# Editing a nanobody against a DUF952 domain-containing protein

Target, a DUF952 domain-containing protein from Nitriliruptor: MLVEQPVTPILHIAVATEWEAAGSSYAPPAFTEDGFVHCSAPHQIATVADARFAGREDLVVLTIDSTRLTAPVVWEDLADEGQQFPHVYGPIDRTAVLEARPYRPGPDGRFPRPL

Starting nanobody, numbered sequentially along its chain: QVQLQESGGGLVMTGGSLRLSCAVSGRTSSGYTLAWFRQAPGKEREFVSGMRWKNGRTYSADSVKDRFTISRDKTKNTVYLQMNSLKPEDTAVYYCAAFEWKKDEETKDWVPYYYWGQGTQVTVSS

Here is the predicted structure of the unmutated complex.
């Protein structure tokens, strides 16, 4: 039996209305094609937000306790960028989401680090 | 509908290697993931390694990703798990599974649908 250890939460940027419309589990539209949900470590997420969601003000950041996920979390570098990102190979149970906070650019147009 | 038959289990020394096979028969859809799970005595069944059938993309649990590799032979409808650098902690019954996630349009819940094989024992001795 593995000894439980504290882990740093992983983060996911979702469109607020899609998160609000989800049932007991959530996955973004790309999940059906990708087969996994894209997530980030806290130090990665602001760069991801600036690169992929520039100017968007309709987002939430989901703080996820990976120990509560039923789907495997795999750290991998699929884009061969030199760093690994956490990918969740299944939908995100709402019970694994510790909080969902509005996430929008700051006054300089850049996304702040939420943790 | 889908039938899965595992083989290749057995007794192996620590540090050794073993290759498990899973013969797949019956109807499959493009949305299936073929995967290996394992269950050690007194523990819950846990994910080991999986492959999306549509595009062959693979993924493995962190505990095994440096040592285990999932692969397939489409002409034989067979999925393999190559297990290297085996440890006593790898001792378990290994199950082949096919599953896919479907979204229920009324509840908006994602529901997994599984088909399981009967399992094959792997014992890693010191």
């Amino acid at each position: 039996m593995l000894v439980e250890q504290p882990v740093t939460p992983i983060l996911h940027i979702a469109v607020a209305t899609e998160w609000e419309a989800a049932g007991s589990s959530y996955a973004p539209p790309a999940f059906t094609e990708d087969g996994f949900v894209h997530c980030s470590a806290p130090h990665q997420i602001a760069t991801v937000a600036d690169a992929r969601f520039a100017g968007r003000e309709d987002l939430v950041v989901l703080t996820i306790d990976s120990t509560r996920l039923t789907a495997p979390v795999v750290w991998e570098d699929l884009a061969d960028e030199g760093q690994q990102f956490p990918h969740v190979y299944g939908p995100i149970d709402r019970t694994a989401v510790l909080e969902a906070r509005p996430y929008r650019p700051g006054p300089d147009g850049r996304f702040p680090r939420p943790l | 509908q889908v039938q899965l038959q595992e083989s290749g289990g057995g007794l192996v020394m620590t540090g050794g290697s073993l290759r498990l096979s899973c013969a797949v028969s019956g109807r499959t859809s493009s949305g299936y993931t073929l995967a290996w799970f394992r269950q050690a005595p007194g523990k819950e069944r846990e994910f080991v390694s999986g492959m999306r059938w549509k595009n062959g993309r693979t993924y493995s649990a962190d505990s095994v990703k440096d040592r285990f590799t999932i692969s397939r032979d489409k002409t034989k409808n067979t999925v393999y798990l190559q297990m290297n650098s085996l440890k006593p902690e790898d001792t378990a019954v290994y199950y082949c599974a096919a599953f896919e996630w479907k979204k229920d349009e009324e509840t908006k819940d994602w529901v997994p649908y599984y088909y399981w094989g009967q399992g094959t024992q792997v014992t890693v001795s010191s």

All structures and binding outcomes here are computed predictions rather than measurements.

## Design 1: p.Lys54His and p.Trp101Leu

These edits replace binder Lys54, which forms a salt bridge with target Glu33, and Trp101, which rests against target Phe31, Gly90 and Pro91. Compared with the starting nanobody, the design shows a large loss of predicted affinity. No reliable pose emerges; leucine may be too small to replace the tryptophan, although either edit could be responsible.

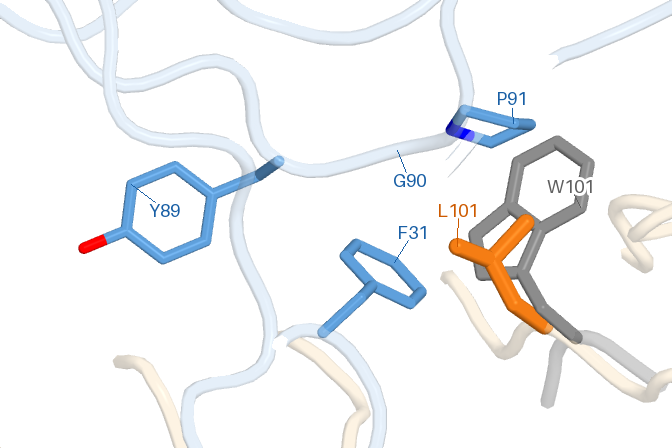
p.Trp101Leu near target Phe31, Gly90 and Pro91, with the old side chain gray, the new one orange and target residues blue. Throughout, dashed lines are the polar contacts of just the one model drawn; the text follows the consensus of the predictions, so the two can differ.

## Design 2: p.Lys108Leu and p.Trp110Tyr

In the starting binder, Lys108 shares a backbone hydrogen bond with target Gly23, while Trp110 bonds to target Ser25 and covers Ala27, Phe31, Thr32 and Pro91. The variant is predicted to associate less readily. In a shifted pose, Leu108 only grazes the target, and Tyr110 retains just target Ala27, Phe31 and Pro91. Contacts gained elsewhere apparently fail to compensate.

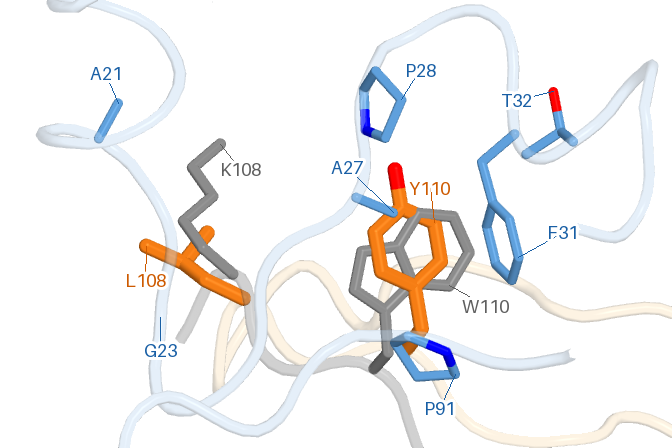
p.Trp110Tyr and p.Lys108Leu near target Gly23, Ala27, Phe31 and Pro91.

## Design 3: p.Lys54Arg and p.Lys102Val

Binder Lys54 pairs with target Glu33, whereas Lys102 has no steady partner. With both edits, predicted binding is up, making this the best design so far. Arg54 pairs with target Asp34, binder Ser29 and Ser30 gain hydrogen bonds to target Thr32 and Glu33, and Val102 makes no steady contact. The added bonds may explain the gain, but neither edit is tested alone.

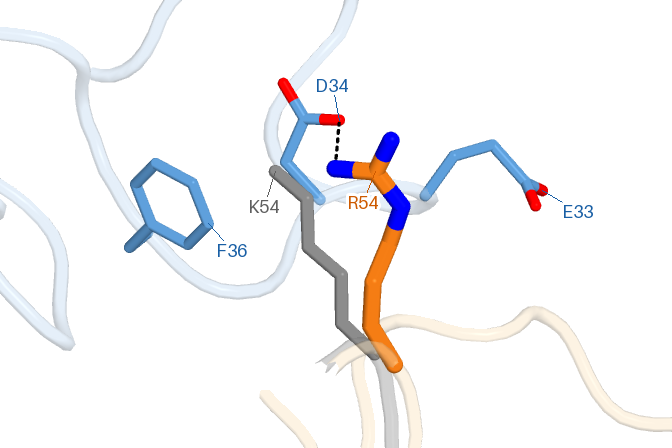
p.Lys54Arg near target Glu33, Asp34 and Phe36, with the old binder laid onto the new pose.

## Design 4: p.Arg52Lys, p.Arg57Ser and p.Trp110Tyr

In design 3, Arg52 touches target Tyr89, Arg57 meets target Val74 and pairs with Glu76, and Trp110 covers the patch around target Phe31. Together, the edits greatly weaken predicted binding. The complex cannot be modelled confidently; three smaller side chains may remove too much contact.

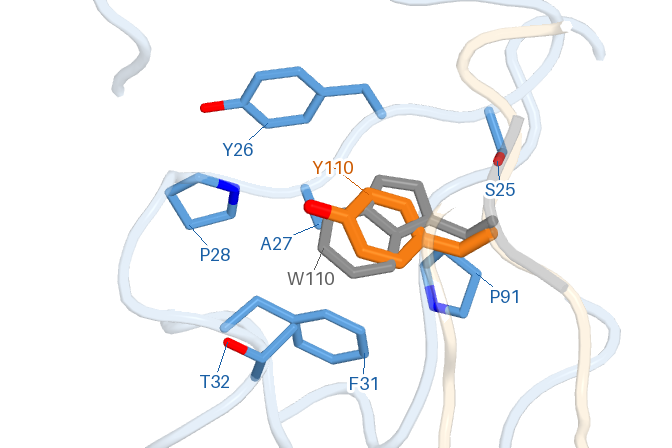
p.Trp110Tyr near target Ser25, Ala27, Phe31 and Pro91.

## Design 5: p.Ser30Asp and p.Lys108Gly

Binder Ser30 hydrogen-bonds to target Glu33, and Lys108 to target Gly23. Should the binder carry these edits, its affinity is expected to hold about steady, so design 3 stays. Asp30 loses steady contact and Gly108 only brushes the target. The pose shifts, and new contacts from binder Arg52 and Arg57 may offset the losses.

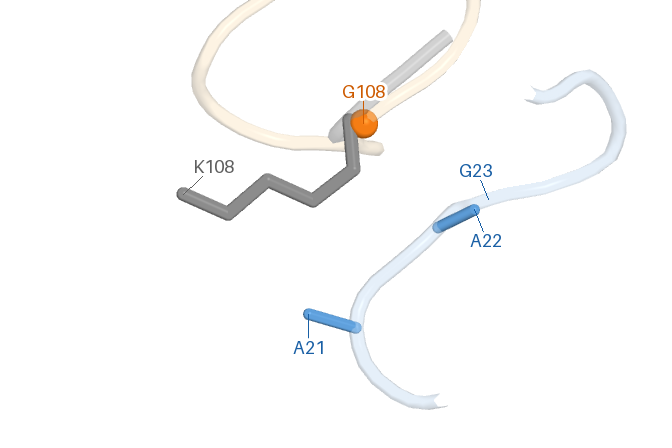
p.Lys108Gly near target Ala21, Ala22 and Gly23.

## Design 6: p.Ser29Lys, p.Trp101Val and p.Trp110Thr

Binder Ser29 bonds to the backbone of target Thr32, and both tryptophans lie against target Phe31 and Pro91. Compared with the best design so far, this binder shows a large loss of predicted affinity. It has no dependable pose, plausibly because small branched side chains cannot cover the surface of two indole rings.

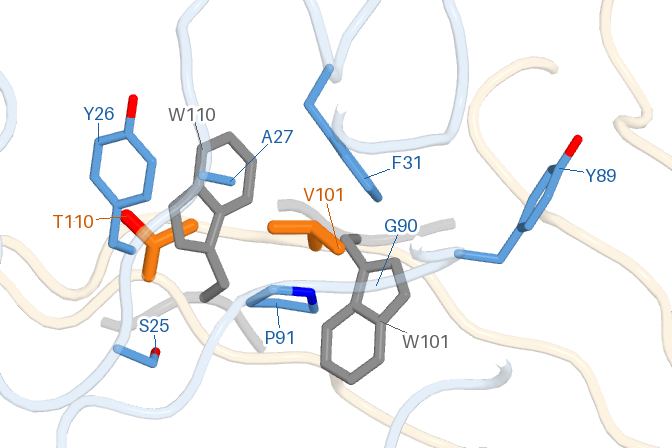
p.Trp110Thr and p.Trp101Val near target Ala27, Phe31, Gly90 and Pro91.

## Design 7: p.Ser29Pro, p.Ser30Asp and p.Asn55Ile

The two binder serines bond to target Thr32 and Glu33; Asn55 touches target Leu78 and bonds to Tyr89. The variant is predicted to associate less readily than design 3. Binder positions 29 to 31 lose their hydrogen bonds, and Ile55 touches target Tyr89 without bonding. Since design 5 tolerates similar losses at 29 to 31, proline or isoleucine may account for the difference.

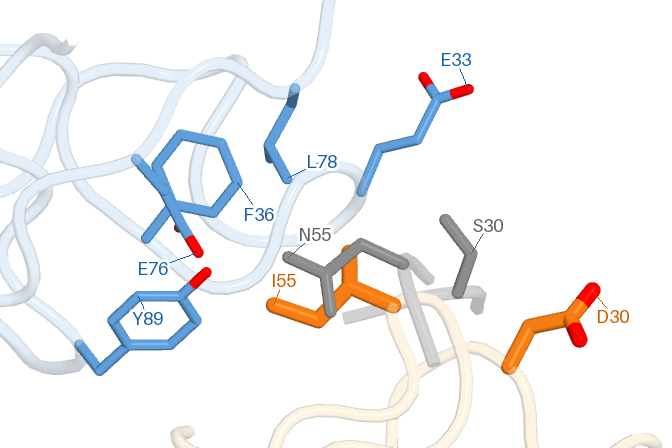
p.Asn55Ile and p.Ser30Asp near target Glu33, Leu78 and Tyr89.

## Design 8: p.Arg54Lys, p.Trp101Tyr and p.Asp109Ile

Binder Arg54 pairs with target Asp34, Trp101 covers target Phe31, Gly90 and Pro91, and Asp109 hydrogen-bonds to target Ser24. With these edits, predicted binding is far down against design 3. No trustworthy pose results. Isoleucine's side chain cannot hydrogen-bond, and tyrosine may be an inadequate substitute for tryptophan.

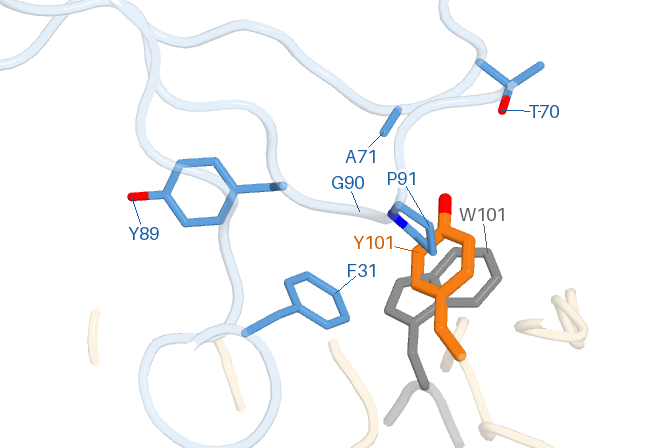
p.Trp101Tyr near target Phe31, Tyr89, Gly90 and Pro91.

## Design 9: p.Ser29Ile, p.Ser30His and p.Trp110Leu

These edits replace the serines bonded to target Thr32 and Glu33 and the tryptophan spanning target Ala27, Phe31, Thr32 and Pro91. They sharply weaken predicted binding relative to design 3. The binder's placement is uncertain, but the result fits a need for a broad ring at position 110.

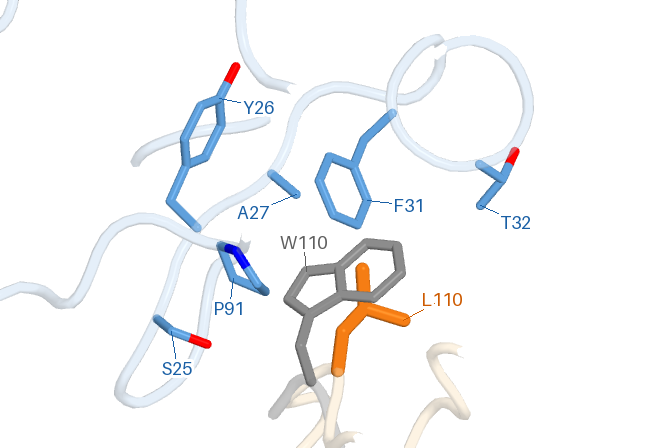
p.Trp110Leu near target Ala27, Phe31, Thr32 and Pro91.

## Design 10: p.Gly31Lys, p.Asp109Ser and p.Tyr113Ile

Binder Gly31 makes backbone bonds with target Thr32 and Glu33, Asp109 bonds to target Ser24, and Tyr113 has no steady partner. Should the binder carry these edits, its affinity is expected to rise, and this becomes the best design so far. Ser109 preserves the bonds to target Ser24, Lys31 grazes target Thr32, and Ile113 makes no steady contact. The pose shifts: binder positions 29 to 31 lose bonds, while Arg52 gains target Glu33 and Gly35, and Arg57 reaches target Leu78. This reseating may underlie the gain.

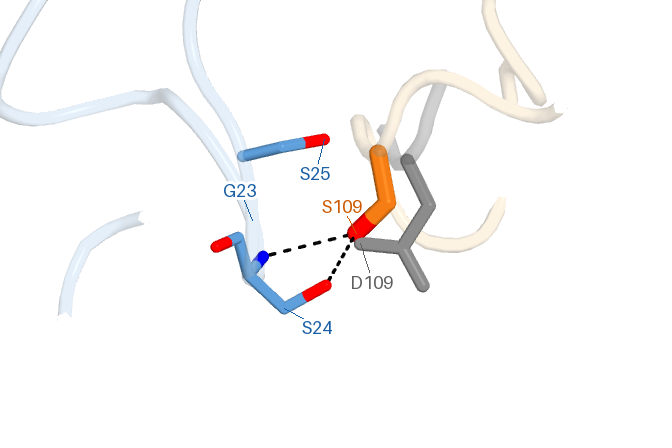
p.Asp109Ser near target Gly23, Ser24 and Ser25.

## Design 11: p.Arg54Ile, p.Tyr59Glu and p.Ser109Ala

In design 10, Arg54 pairs with target Glu33, Tyr59 lies against target Pro72 and Tyr89, and Ser109 bonds to target Ser24. In comparison, the edited binder shows a large loss of predicted affinity. Ile54 meets target Phe36 and Tyr89, but Glu59 and Ala109 scarcely reach the target. The new packing probably cannot repay a lost salt bridge, aromatic contact and hydrogen bonds.

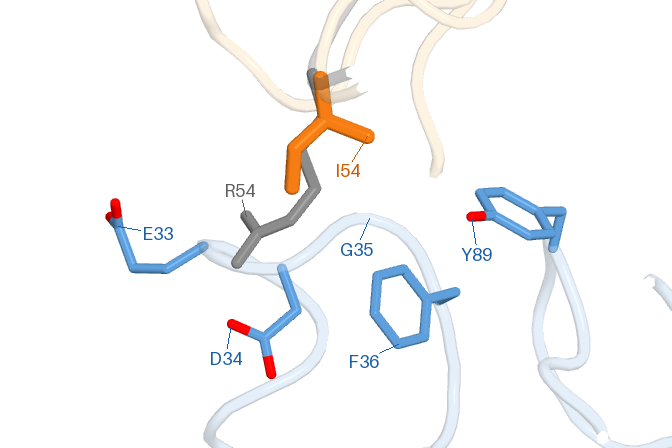
p.Arg54Ile near target Glu33, Phe36 and Tyr89, with the old binder laid onto the new pose.

## Design 12: p.Arg52His, p.Tyr59Val and p.Trp101Val

Binder Arg52 bonds to the backbone of target Glu33 and touches Gly35; Tyr59 and Trp101 cover the patches around target Pro72 and Pro91, respectively. The variant is predicted to associate far less readily than design 10. No convincing pose appears, perhaps because all three replacements have shorter reach.

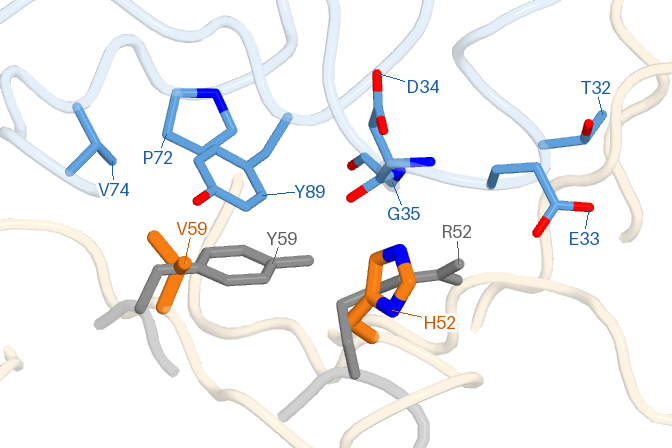
p.Arg52His and p.Tyr59Val near target Glu33, Gly35, Pro72 and Tyr89.

## Design 13: p.Tyr32Asp, p.Lys108Arg and p.Ser109Asp

Binder Tyr32 has no steady target contact, Lys108 touches target Ala22 and bonds to Gly23, and Ser109 bonds to target Ser24. With these edits, predicted binding is down against design 10. Those hydrogen bonds survive, and Arg108 adds one to target Ala21, so the contacts do not explain the decline. Tyr32 might support the binder's own loops.

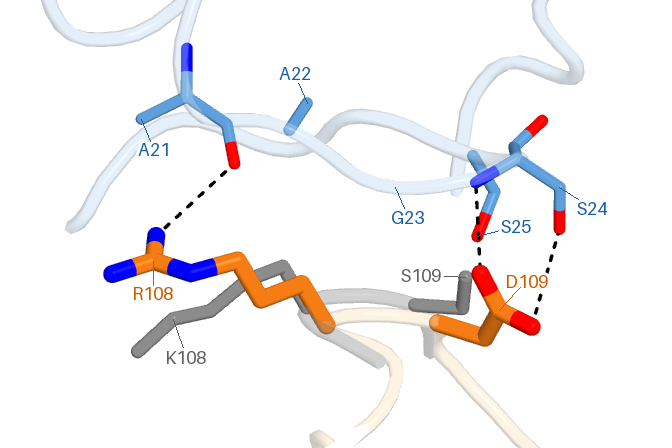
p.Lys108Arg and p.Ser109Asp near target Ala21, Gly23 and Ser24.

## Design 14: p.Arg57His, p.Trp101Val and p.Lys108Leu

Binder Arg57 touches target Leu78, Trp101 covers target Phe31, Gly90 and Pro91, and Lys108 meets target Ala22 and Gly23. The edits greatly weaken predicted binding relative to design 10. His57 gains a bond to target Tyr89 and Leu108 keeps its backbone bond, but Val101 loses target Gly90 and Trp110 loses target Phe31. The two tryptophans may therefore work together.

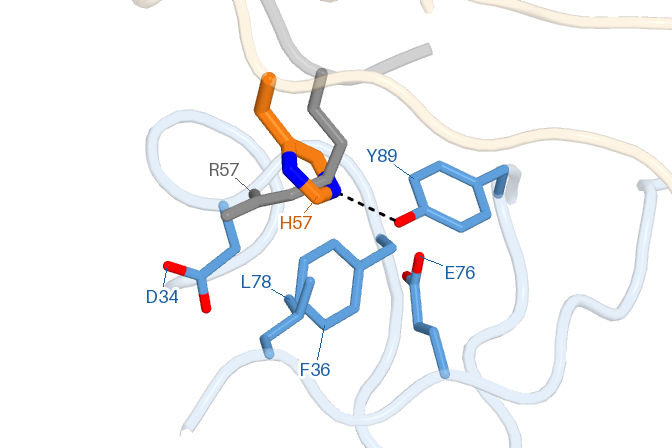
p.Arg57His near target Glu76, Leu78 and Tyr89.

## Design 15: p.Arg54Lys, p.Arg57Thr and p.Ser109Asp

Binder Arg54 pairs with target Glu33, Arg57 touches target Leu78, and Ser109 bonds to target Ser24. Should design 10 carry these edits, its affinity is expected to rise, so they are kept. Lys54 and Asp109 preserve the existing interactions. Thr57 nestles against target Val74 and hydrogen-bonds to Glu76 and Tyr89, while binder Arg52 and Asn55 add bonds to target Asp34 and Tyr89. Threonine's methyl and hydroxyl groups plausibly suit this mixed surface, although its effect is not isolated.

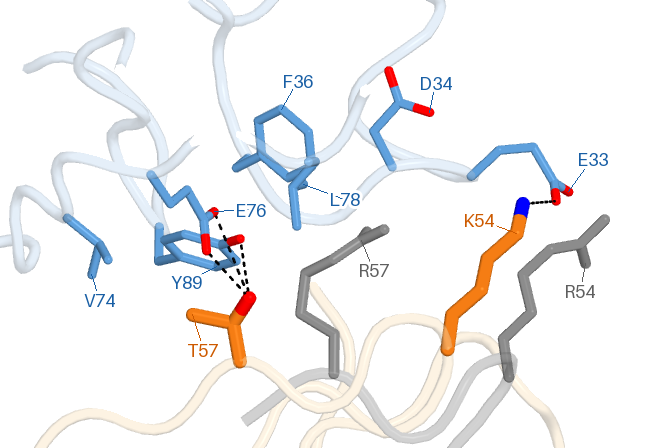
p.Arg57Thr and p.Arg54Lys near target Glu33, Val74, Glu76 and Tyr89.

## What the predictions favor

Design 15 is the best overall, with a confidently modelled interface and far better predicted binding than the start. Its net edits are p.Gly31Lys, p.Arg57Thr, p.Lys102Val and p.Tyr113Ile.

Final sequence: QVQLQESGGGLVMTGGSLRLSCAVSGRTSSKYTLAWFRQAPGKEREFVSGMRWKNGTTYSADSVKDRFTISRDKTKNTVYLQMNSLKPEDTAVYYCAAFEWVKDEETKDWVPIYYWGQGTQVTVSS

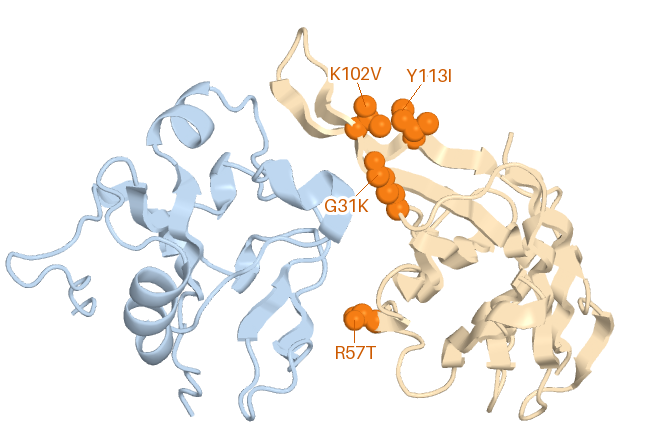
The final complex, with the target pale blue, the binder pale orange and side chains that differ from the start as orange spheres.

Because every design combines edits, preferences at single positions are inferences. The predictions most consistently favor tryptophans at binder positions 101 and 110, covering target Phe31 and Pro91. They also favor an aromatic Tyr59 against target Pro72, Val74 and Tyr89, with small polar Asn55 and Thr57 supplying hydrogen bonds nearby.

Around acidic target Glu33 and Asp34, positive side chains are favored: binder Arg52 bonds to the backbone, lysine or arginine at 54 forms a salt bridge, and Lys31 adds another in the final model. Binder position 108 contributes a backbone bond to target Gly23, while 109 suits aspartate or serine, either of which bonds to target Ser24.

The predictions argue against shrinking either tryptophan, removing the ring at 59, or placing nonpolar side chains at 54, 55 or 109.